A helical minibinder against a DUF1722 domain

How should a small protein cover a surface where nonpolar side chains lie directly beside charged ones? The target, a DUF1722 domain-containing protein from the TACK group, poses this problem with a site built from helices and loops. Covering its leucines and phenylalanines sheds water favorably, but covering its arginines and carboxylates can be costly unless they find new polar partners.

Target sequence: MLKEIPPLKVDSLSLADIHQFVYERFFEAKNHNDLNELIRFHTNNKYLFMAHSPNHLKKLGNLVANKNKDNPKEIFEKYYLIMRRLLQKNPTSRSHLNTVYHIVSHFSKDLTKEQKNEFLKIIENLKVDEKELRDILLTLKNWTMKFDKRYLIRQTYFLLFT

Starting binder sequence: MSRAIRLLALEVKQLKPLEGFPFDEEDAKDILQSYRFMKRHSYLEGTPEYKELYRQFLRIVEKILSRASPKNFKLPEKVLKVIQ

Backbone model:
Amino acid sequence: MLKEIPPLKVDSLSLADIHQFVYERFFEAKNHNDLNELIRFHTNNKYLFMAHSPNHLKKLGNLVANKNKDNPKEIFEKYYLIMRRLLQKNPTSRSHLNTVYHIVSHFSKDLTKEQKNEFLKIIENLKVDEKELRDILLTLKNWTMKFDKRYLIRQTYFLLFT
Amino acid sequence: MSRAIRLLALEVKQLKPLEGFPFDEEDAKDILQSYRFMKRHSYLEGTPEYKELYRQFLRIVEKILSRASPKNFKLPEKVLKVIQ
Repeated sequence: MLKEIPPLKVDSLSLADIHQFVYERFFEAKNHNDLNELIRFHTNNKYLFMAHSPNHLKKLGNLVANKNKDNPKEIFEKYYLIMRRLLQKNPTSRSHLNTVYHIVSHFSKDLTKEQKNEFLKIIENLKVDEKELRDILLTLKNWTMKFDKRYLIRQTYFLLFT
Repeated sequence: MSRAIRLLALEVKQLKPLEGFPFDEEDAKDILQSYRFMKRHSYLEGTPEYKELYRQFLRIVEKILSRASPKNFKLPEKVLKVIQ
């Protein structure tokens, strides 16, 4: 067994740190002018964006679908403007709950009815407390790995409060 | 802690779950994306924090590749260079 690297000790990461991470990933795709990279970016940020603003997320999804076949530069510019407004809206307890419900739906076939109902009852009583949300996100991340849910594997949402 | 180091820590945290999944050919794209992110901040390579994060990155990559490299999948040359 190779020598184990000690864990990096990092103070708690803020929402602002996560936003900066998101912007850096976005600008990498924009600098490449590659819509396939934008699609990957959008997919990995779907639930973070849902927690900030479902309405703006819908608009971003429509841009990524690119039904009007606009050129990539215009798509990236429109995406940036909407994403910036989205990230300025603060998540609420209700928006986090809604987001968690959507994530849990990916596991409906993997969990027993009793396990799903027990988990949902716990989160229905959730105050927006960093510790409680962190515990919920850890559970969802563990389920993502246990049940091989590749769609969820790199969600930026799972980085909150870590 | 500098902002750049915090962003690198987020990158490592986001990549790490791949080591727990069955290997997927698309993992090469995630590895290269993370590698490019690390190299964009290589001006920090003299710091202990960067060195620790880069070692963590390499260990994650080695674990991902160890699940793939035997028999039935040939890794892209760009990915092999990451671990050299």

At the start, the binder's first helix lies along target L13, D17, F21 and L159. The following loop and second helix bring acidic side chains to target R25, R40, R150 and R154, and the third helix meets target L8. Every structure and every effect on binding described here comes from computation, not experiment. Each design is compared with its parent, the best design up to that point, and mutations always refer to the binder.

1. As a variant of the starting design, E11M/F23W/H41N is predicted to be a much weaker binder. Binder E11 originally forms salt bridges with target R25 and R154, while F23 has no stable contact and H41 only grazes target E24. The variant cannot be placed reliably on the target, so its contacts cannot show which mutation is responsible.

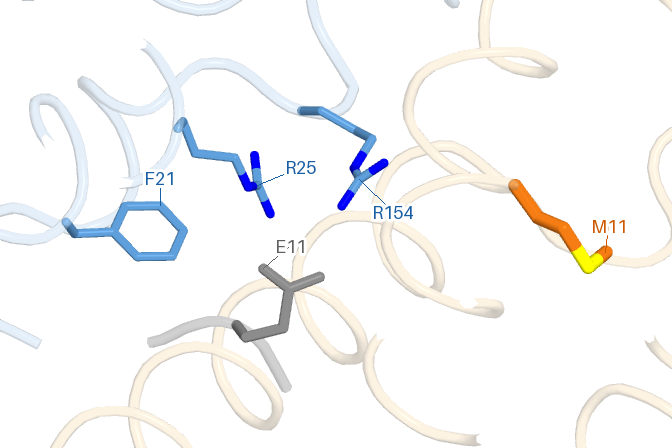
E11M, with the variant laid onto the parent's pose near target F21, R25 and R154; in all close-ups the old side chain is gray, the new one orange and target residues blue. Only one of the repeated predictions is pictured each time, with dashes for its possible hydrogen bonds; the text goes by what most predictions agree on, which may be fewer bonds.

2. If P22H is introduced, the prediction is no real change in binding. Proline and histidine both hydrogen-bond to target R150 through the binder's backbone, an interaction that apparently survives the exchange of side chains. The parent is kept.

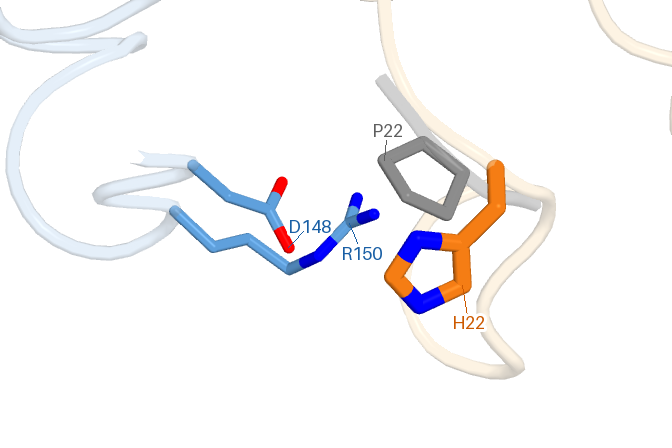
P22H near target D148 and R150.

3. E11F is probably tighter than the parent, by the computed comparison. The glutamate's salt bridges with target R25 and R154 give way to a ring resting against target F21, E24 and R25. Meanwhile, binder D30 picks up target R25 and binder D27 picks up target R154. The likely advantage is that the ring covers nonpolar surface while other carboxylates look after the arginines. This design becomes the parent.

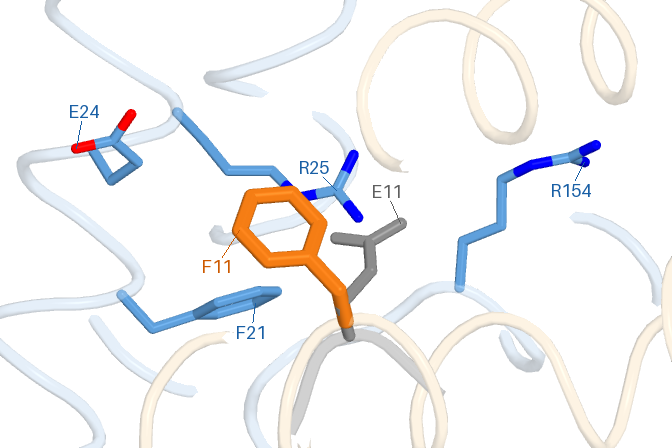
E11F among target F21, E24, R25 and R154.

4. R6H/L10H/Q56T is expected to bind far more weakly than the parent. Binder L10 nestles among target L13, D17, I18, F21 and L159, whereas the more polar histidine retains only L13. Binder H6 gains a hydrogen bond to the backbone of target S12 but lacks the arginine's salt bridge with target D17. Position 56 stays marginal. Either loss on the first helix could account for the result.

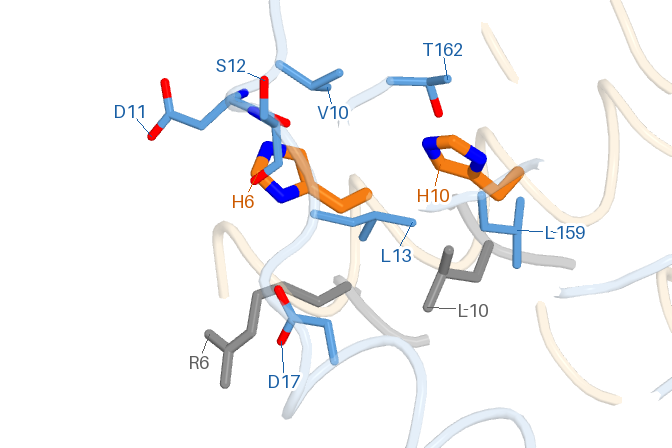
L10H and R6H near target V10, S12, L13, D17 and L159.

5. With P22E/D27A/Y43K, predicted binding improves. Binder E22 forms a salt bridge with target R150 in place of the proline's backbone hydrogen bond, while A27 gives up the aspartate's bridges to target R150 and R154. Position 43 makes no lasting contact in either form. The loop may be a better place from which to reach that first arginine, although no mutation is tested alone. All three are carried forward.

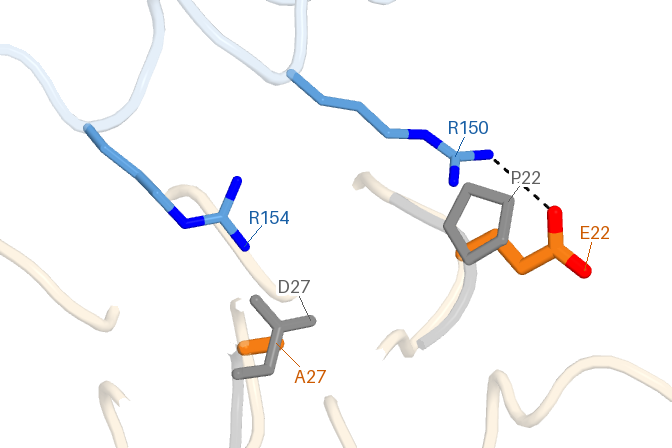
D27A and P22E beside target R150 and R154.

6. P17A/M38F/H41Y is probably indistinguishable from the parent in modelled binding. Binder A17 keeps the proline's contact with target I153 but loses target K141. Binder F38 stays off the interface and Y41 merely brushes target E24, so the new rings add little surface. The parent stays.

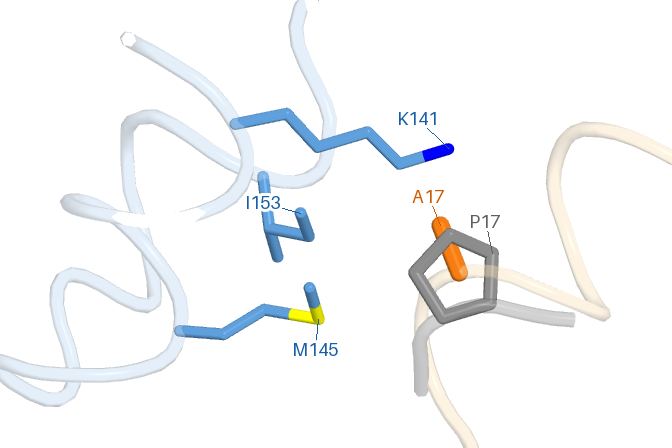
P17A near target K141, M145 and I153.

7. L10F/A27E/K29E is predicted to be a far weaker binder. Binder F10 still meets target L13, F21 and L159, but loses D17 and I18, and binder F11 comes away from target F21. The other changes look electrostatically helpful: binder E27 pairs with target R150, and K29E removes a positive charge near target R40. A plausible inference is that the bulky ring fits the leucine's niche poorly and displaces the helix.

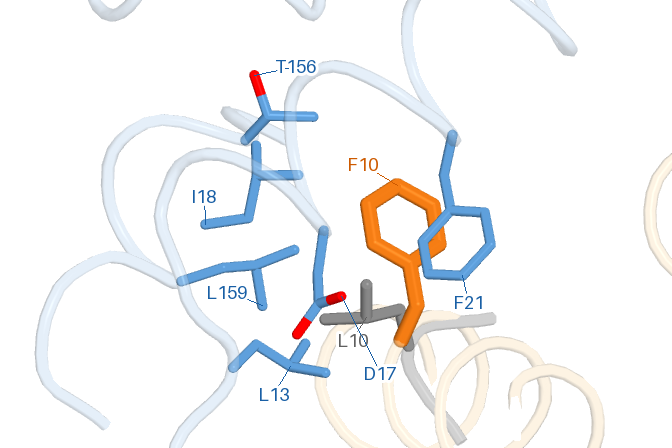
L10F among target L13, D17, I18, F21 and L159.

8. If P17G/E52Q/Q56E is introduced, expected binding stays about the same. Glycine largely gives up the proline's contacts with target K141 and I153, binder Q52 settles against target L8, and E56 remains at the fringe. These changes may be individually small or may cancel, and none is retained from this design.

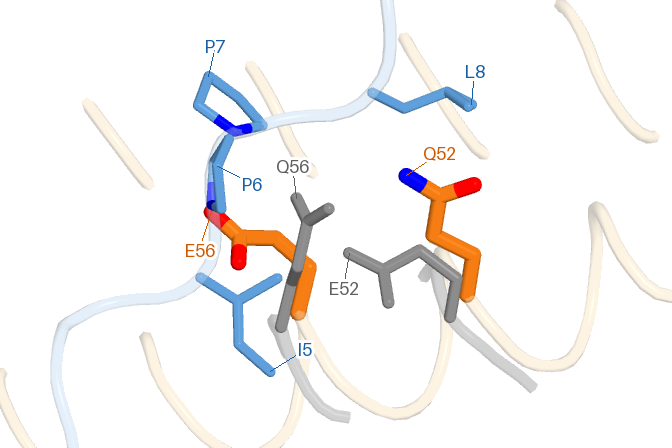
E52Q and Q56E beside target I5, P6, P7 and L8.

9. Q14L/E52Q/P76A is probably tighter than the parent, according to the prediction. Binder Q14 only skims the target in the parent, whereas leucine lies against target F21, extending the nonpolar contact. Binder Q52 touches target L8 and hydrogen-bonds to the backbone of target P6 and P7; an amide, unlike a carboxylate, can donate to carbonyls. Position 76 remains off the interface. E52Q also appears in design 8 without a net gain, which hints at a role for the leucine but does not isolate it. This design becomes the parent.

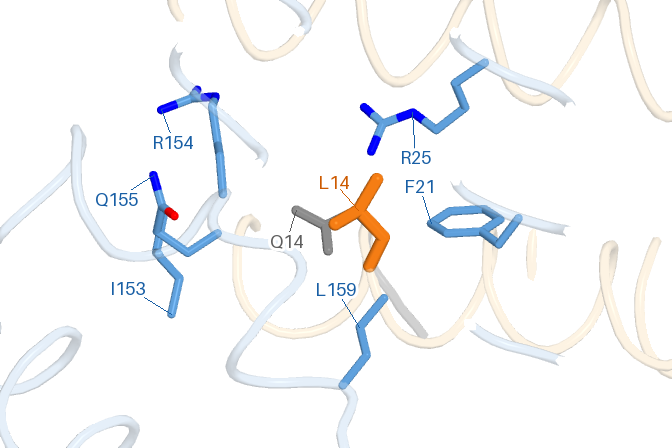
Q14L near target F21, R25, R154 and L159.

10. As a variant of this parent, D30Y/R36E/R55K is predicted to bind much more weakly. Binder D30 pairs with target R25, R40 and R154; tyrosine instead leans on R25 and R154 and hydrogen-bonds to target N44. R36E removes a salt bridge with target E28, and R55K loosens contact with target I5. Crowding among the arginines, the charge reversal or both may be responsible.

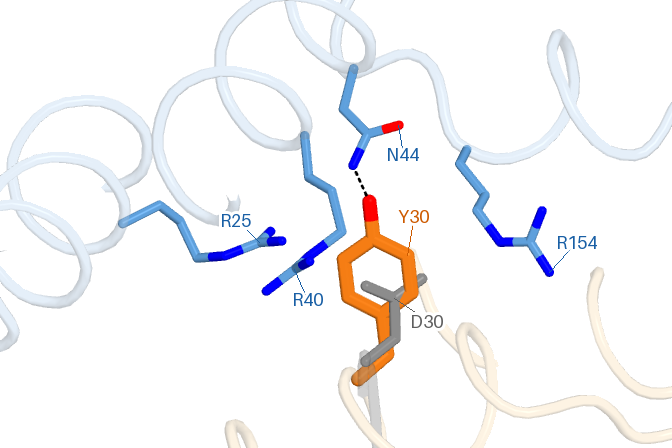
D30Y among target R25, R40, N44 and R154.

11. K13L/Q52V/Q56V leaves predicted binding essentially unchanged. Position 13 moves from target L13 and T162 to target I5 and L8. The valines cannot reproduce the glutamines' hydrogen bonds to the target backbone, although binder V52 touches target P6. New nonpolar contact may offset the lost polar bonds, and the parent is kept.

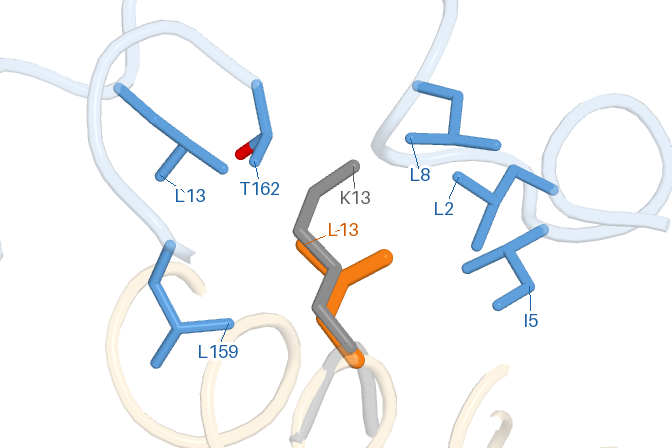
K13L near target I5, L8, L13 and T162.

12. D30Q is computed to bind about as well as the parent, which stays. Glutamine abandons the salt bridges and only grazes target R25 and R154, while binder L14 gains contact with target T156 and L159. The charge at position 30 thus appears dispensable here, so its removal alone is unlikely to explain design 10.

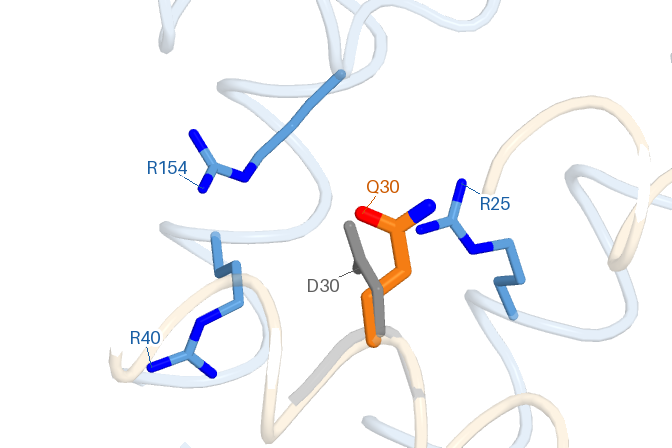
D30Q near target R25, R40 and R154.

13. R59N is predicted to be an equally effective binder. The arginine's hydrogen bond to the backbone of target K3 disappears, and the shorter asparagine hardly reaches target I5. Such a peripheral bond probably competes with water and contributes little. The parent is retained.

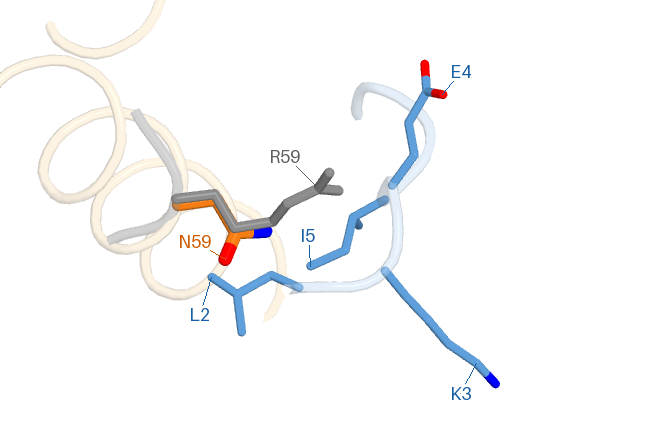
R59N beside target K3, E4 and I5.

14. If Q33E/Q56E/R59E is introduced, the predicted verdict is again no change. Binder E33 exchanges hydrogen bonds with target R25 and E28 for salt bridges with target R25 and R40. Binder E56 and E59 lose the backbone bonds to target P6 and K3. The added ion pairs bring no net benefit, perhaps because E33 also lies against the like-charged target E28. The parent stands.

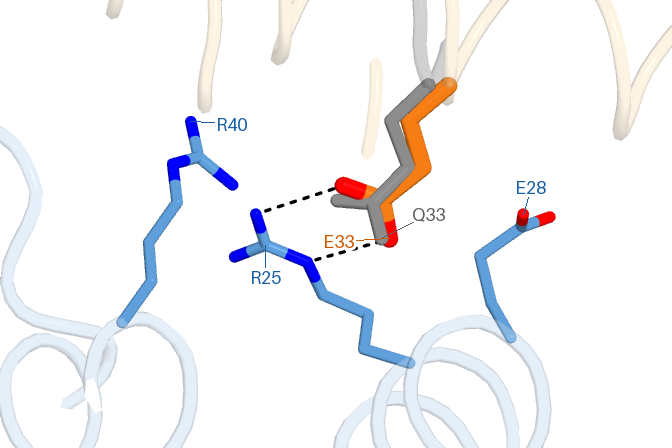
Q33E among target R25, E28 and R40.

15. F11E/E22Y/R36H is probably looser than the parent in the calculation. Binder E11 regains a salt bridge with target R25 and still touches target F21, but without an aromatic face. Binder Y22 holds target R150 only through a backbone hydrogen bond, and H36 lacks the salt bridge with target E28. The decline agrees with design 3, which isolates position 11, though the other losses may contribute.

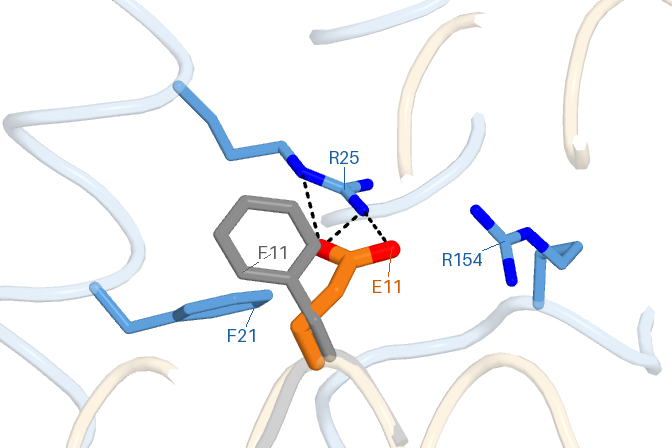
F11E near target F21, R25 and R154.

16. R6K/E49L/Q52H is expected to bind about as well as the parent. Binder K6 preserves both the contact with target L13 and the salt bridge with target D17, suggesting that either basic residue serves. Binder L49 and H52 touch target L8, but the glutamine's backbone bonds are lost. The parent is kept.

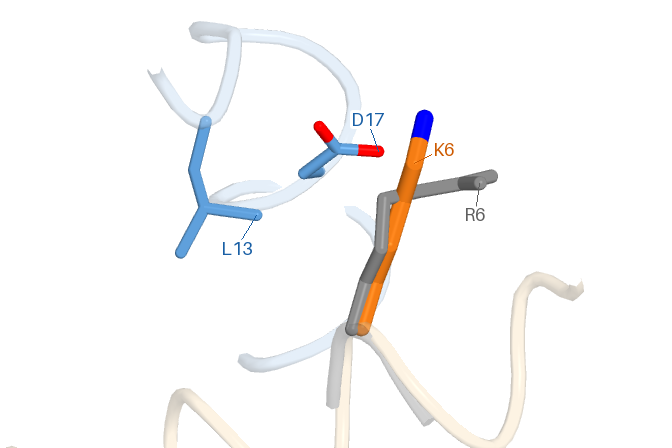
R6K beside target L13 and D17.

17. With L7I/D30N/E49D, modelled binding again holds level, and the parent stays. Binder I7 keeps the leucine's contacts with target Q20 and F21 and adds E24, while binder D49 touches target L8. Binder N30 replaces the salt bridges with a hydrogen bond to target R25, further evidence that an amide is tolerated there.

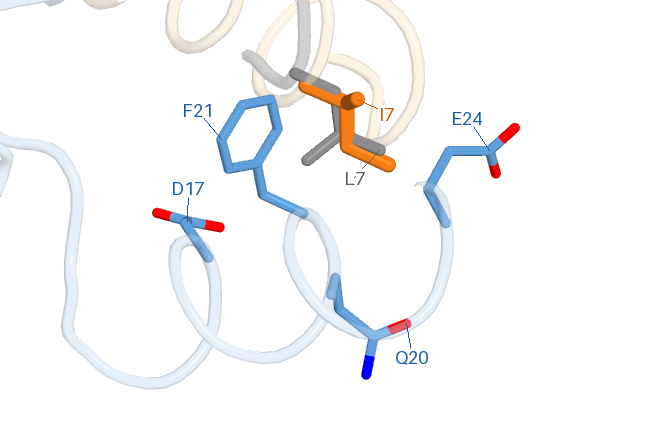
L7I near target D17, Q20, F21 and E24.

18. F37Y/L53W/R59D is probably indistinguishable from the parent in predicted binding. Binder Y37 lies against target E24 as the phenylalanine does, W53 shifts from target L8 to V10, and D59 loses the bond to target K3. The larger ring seems to exchange one contact for another, and the parent is retained.

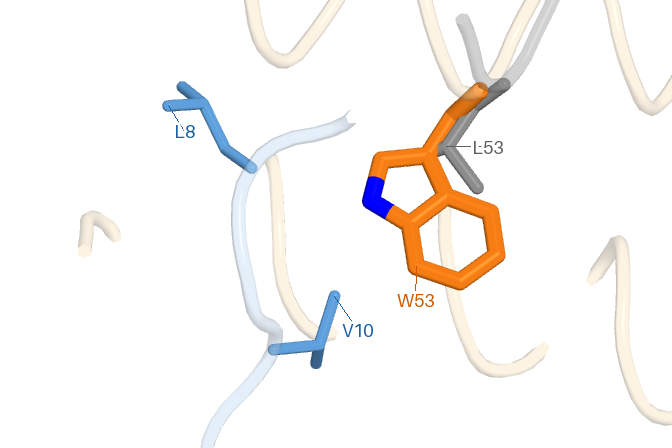
L53W near target L8 and V10.

The best design overall is design 9, which carries E11F/Q14L/P22E/D27A/Y43K/E52Q/P76A. It is predicted to bind far better than the starting design, with a confidently modelled interface.

Final binder sequence: MSRAIRLLALFVKLLKPLEGFEFDEEAAKDILQSYRFMKRHSKLEGTPEYKQLYRQFLRIVEKILSRASPKNFKLAEKVLKVIQ

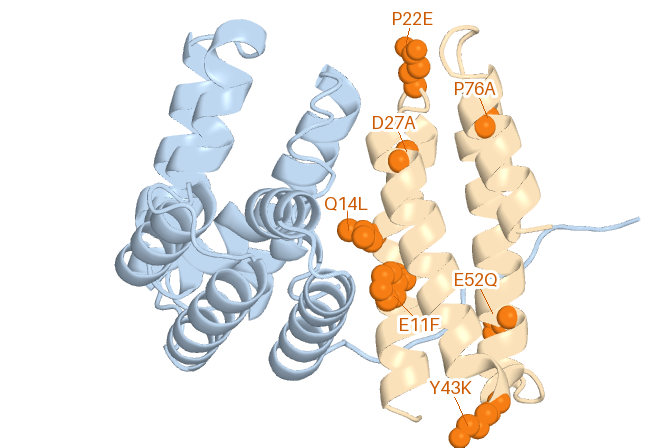
The final complex, with the target pale blue, the binder pale orange and side chains that differ from the start as orange spheres.

The predictions favor a nonpolar face on the binder's first helix, gathered around target F21: leucine or isoleucine at position 7, leucine at 10, phenylalanine at 11 and leucine at 14. Only the benefit at position 11 is established by a single mutation. Binder F21, never varied, extends the interface over target T144, M145 and I153.

Around this core, the favored designs place a basic residue at binder position 6 for target D17, carboxylates at 22 and 24 for target R150 and R154, and arginine at 36 for target E28. Position 30 accepts aspartate or an amide, and the third helix tolerates varied side chains along the target's N-terminal loop.

The predictions argue against glutamate at position 11. They also caution against histidine or phenylalanine at 10, tyrosine at 30 and loss of the basic residue at 6 or 36, although each of these is seen only alongside other mutations. Overall, they favor well-fitted nonpolar contact ringed by complementary charges over simply adding salt bridges.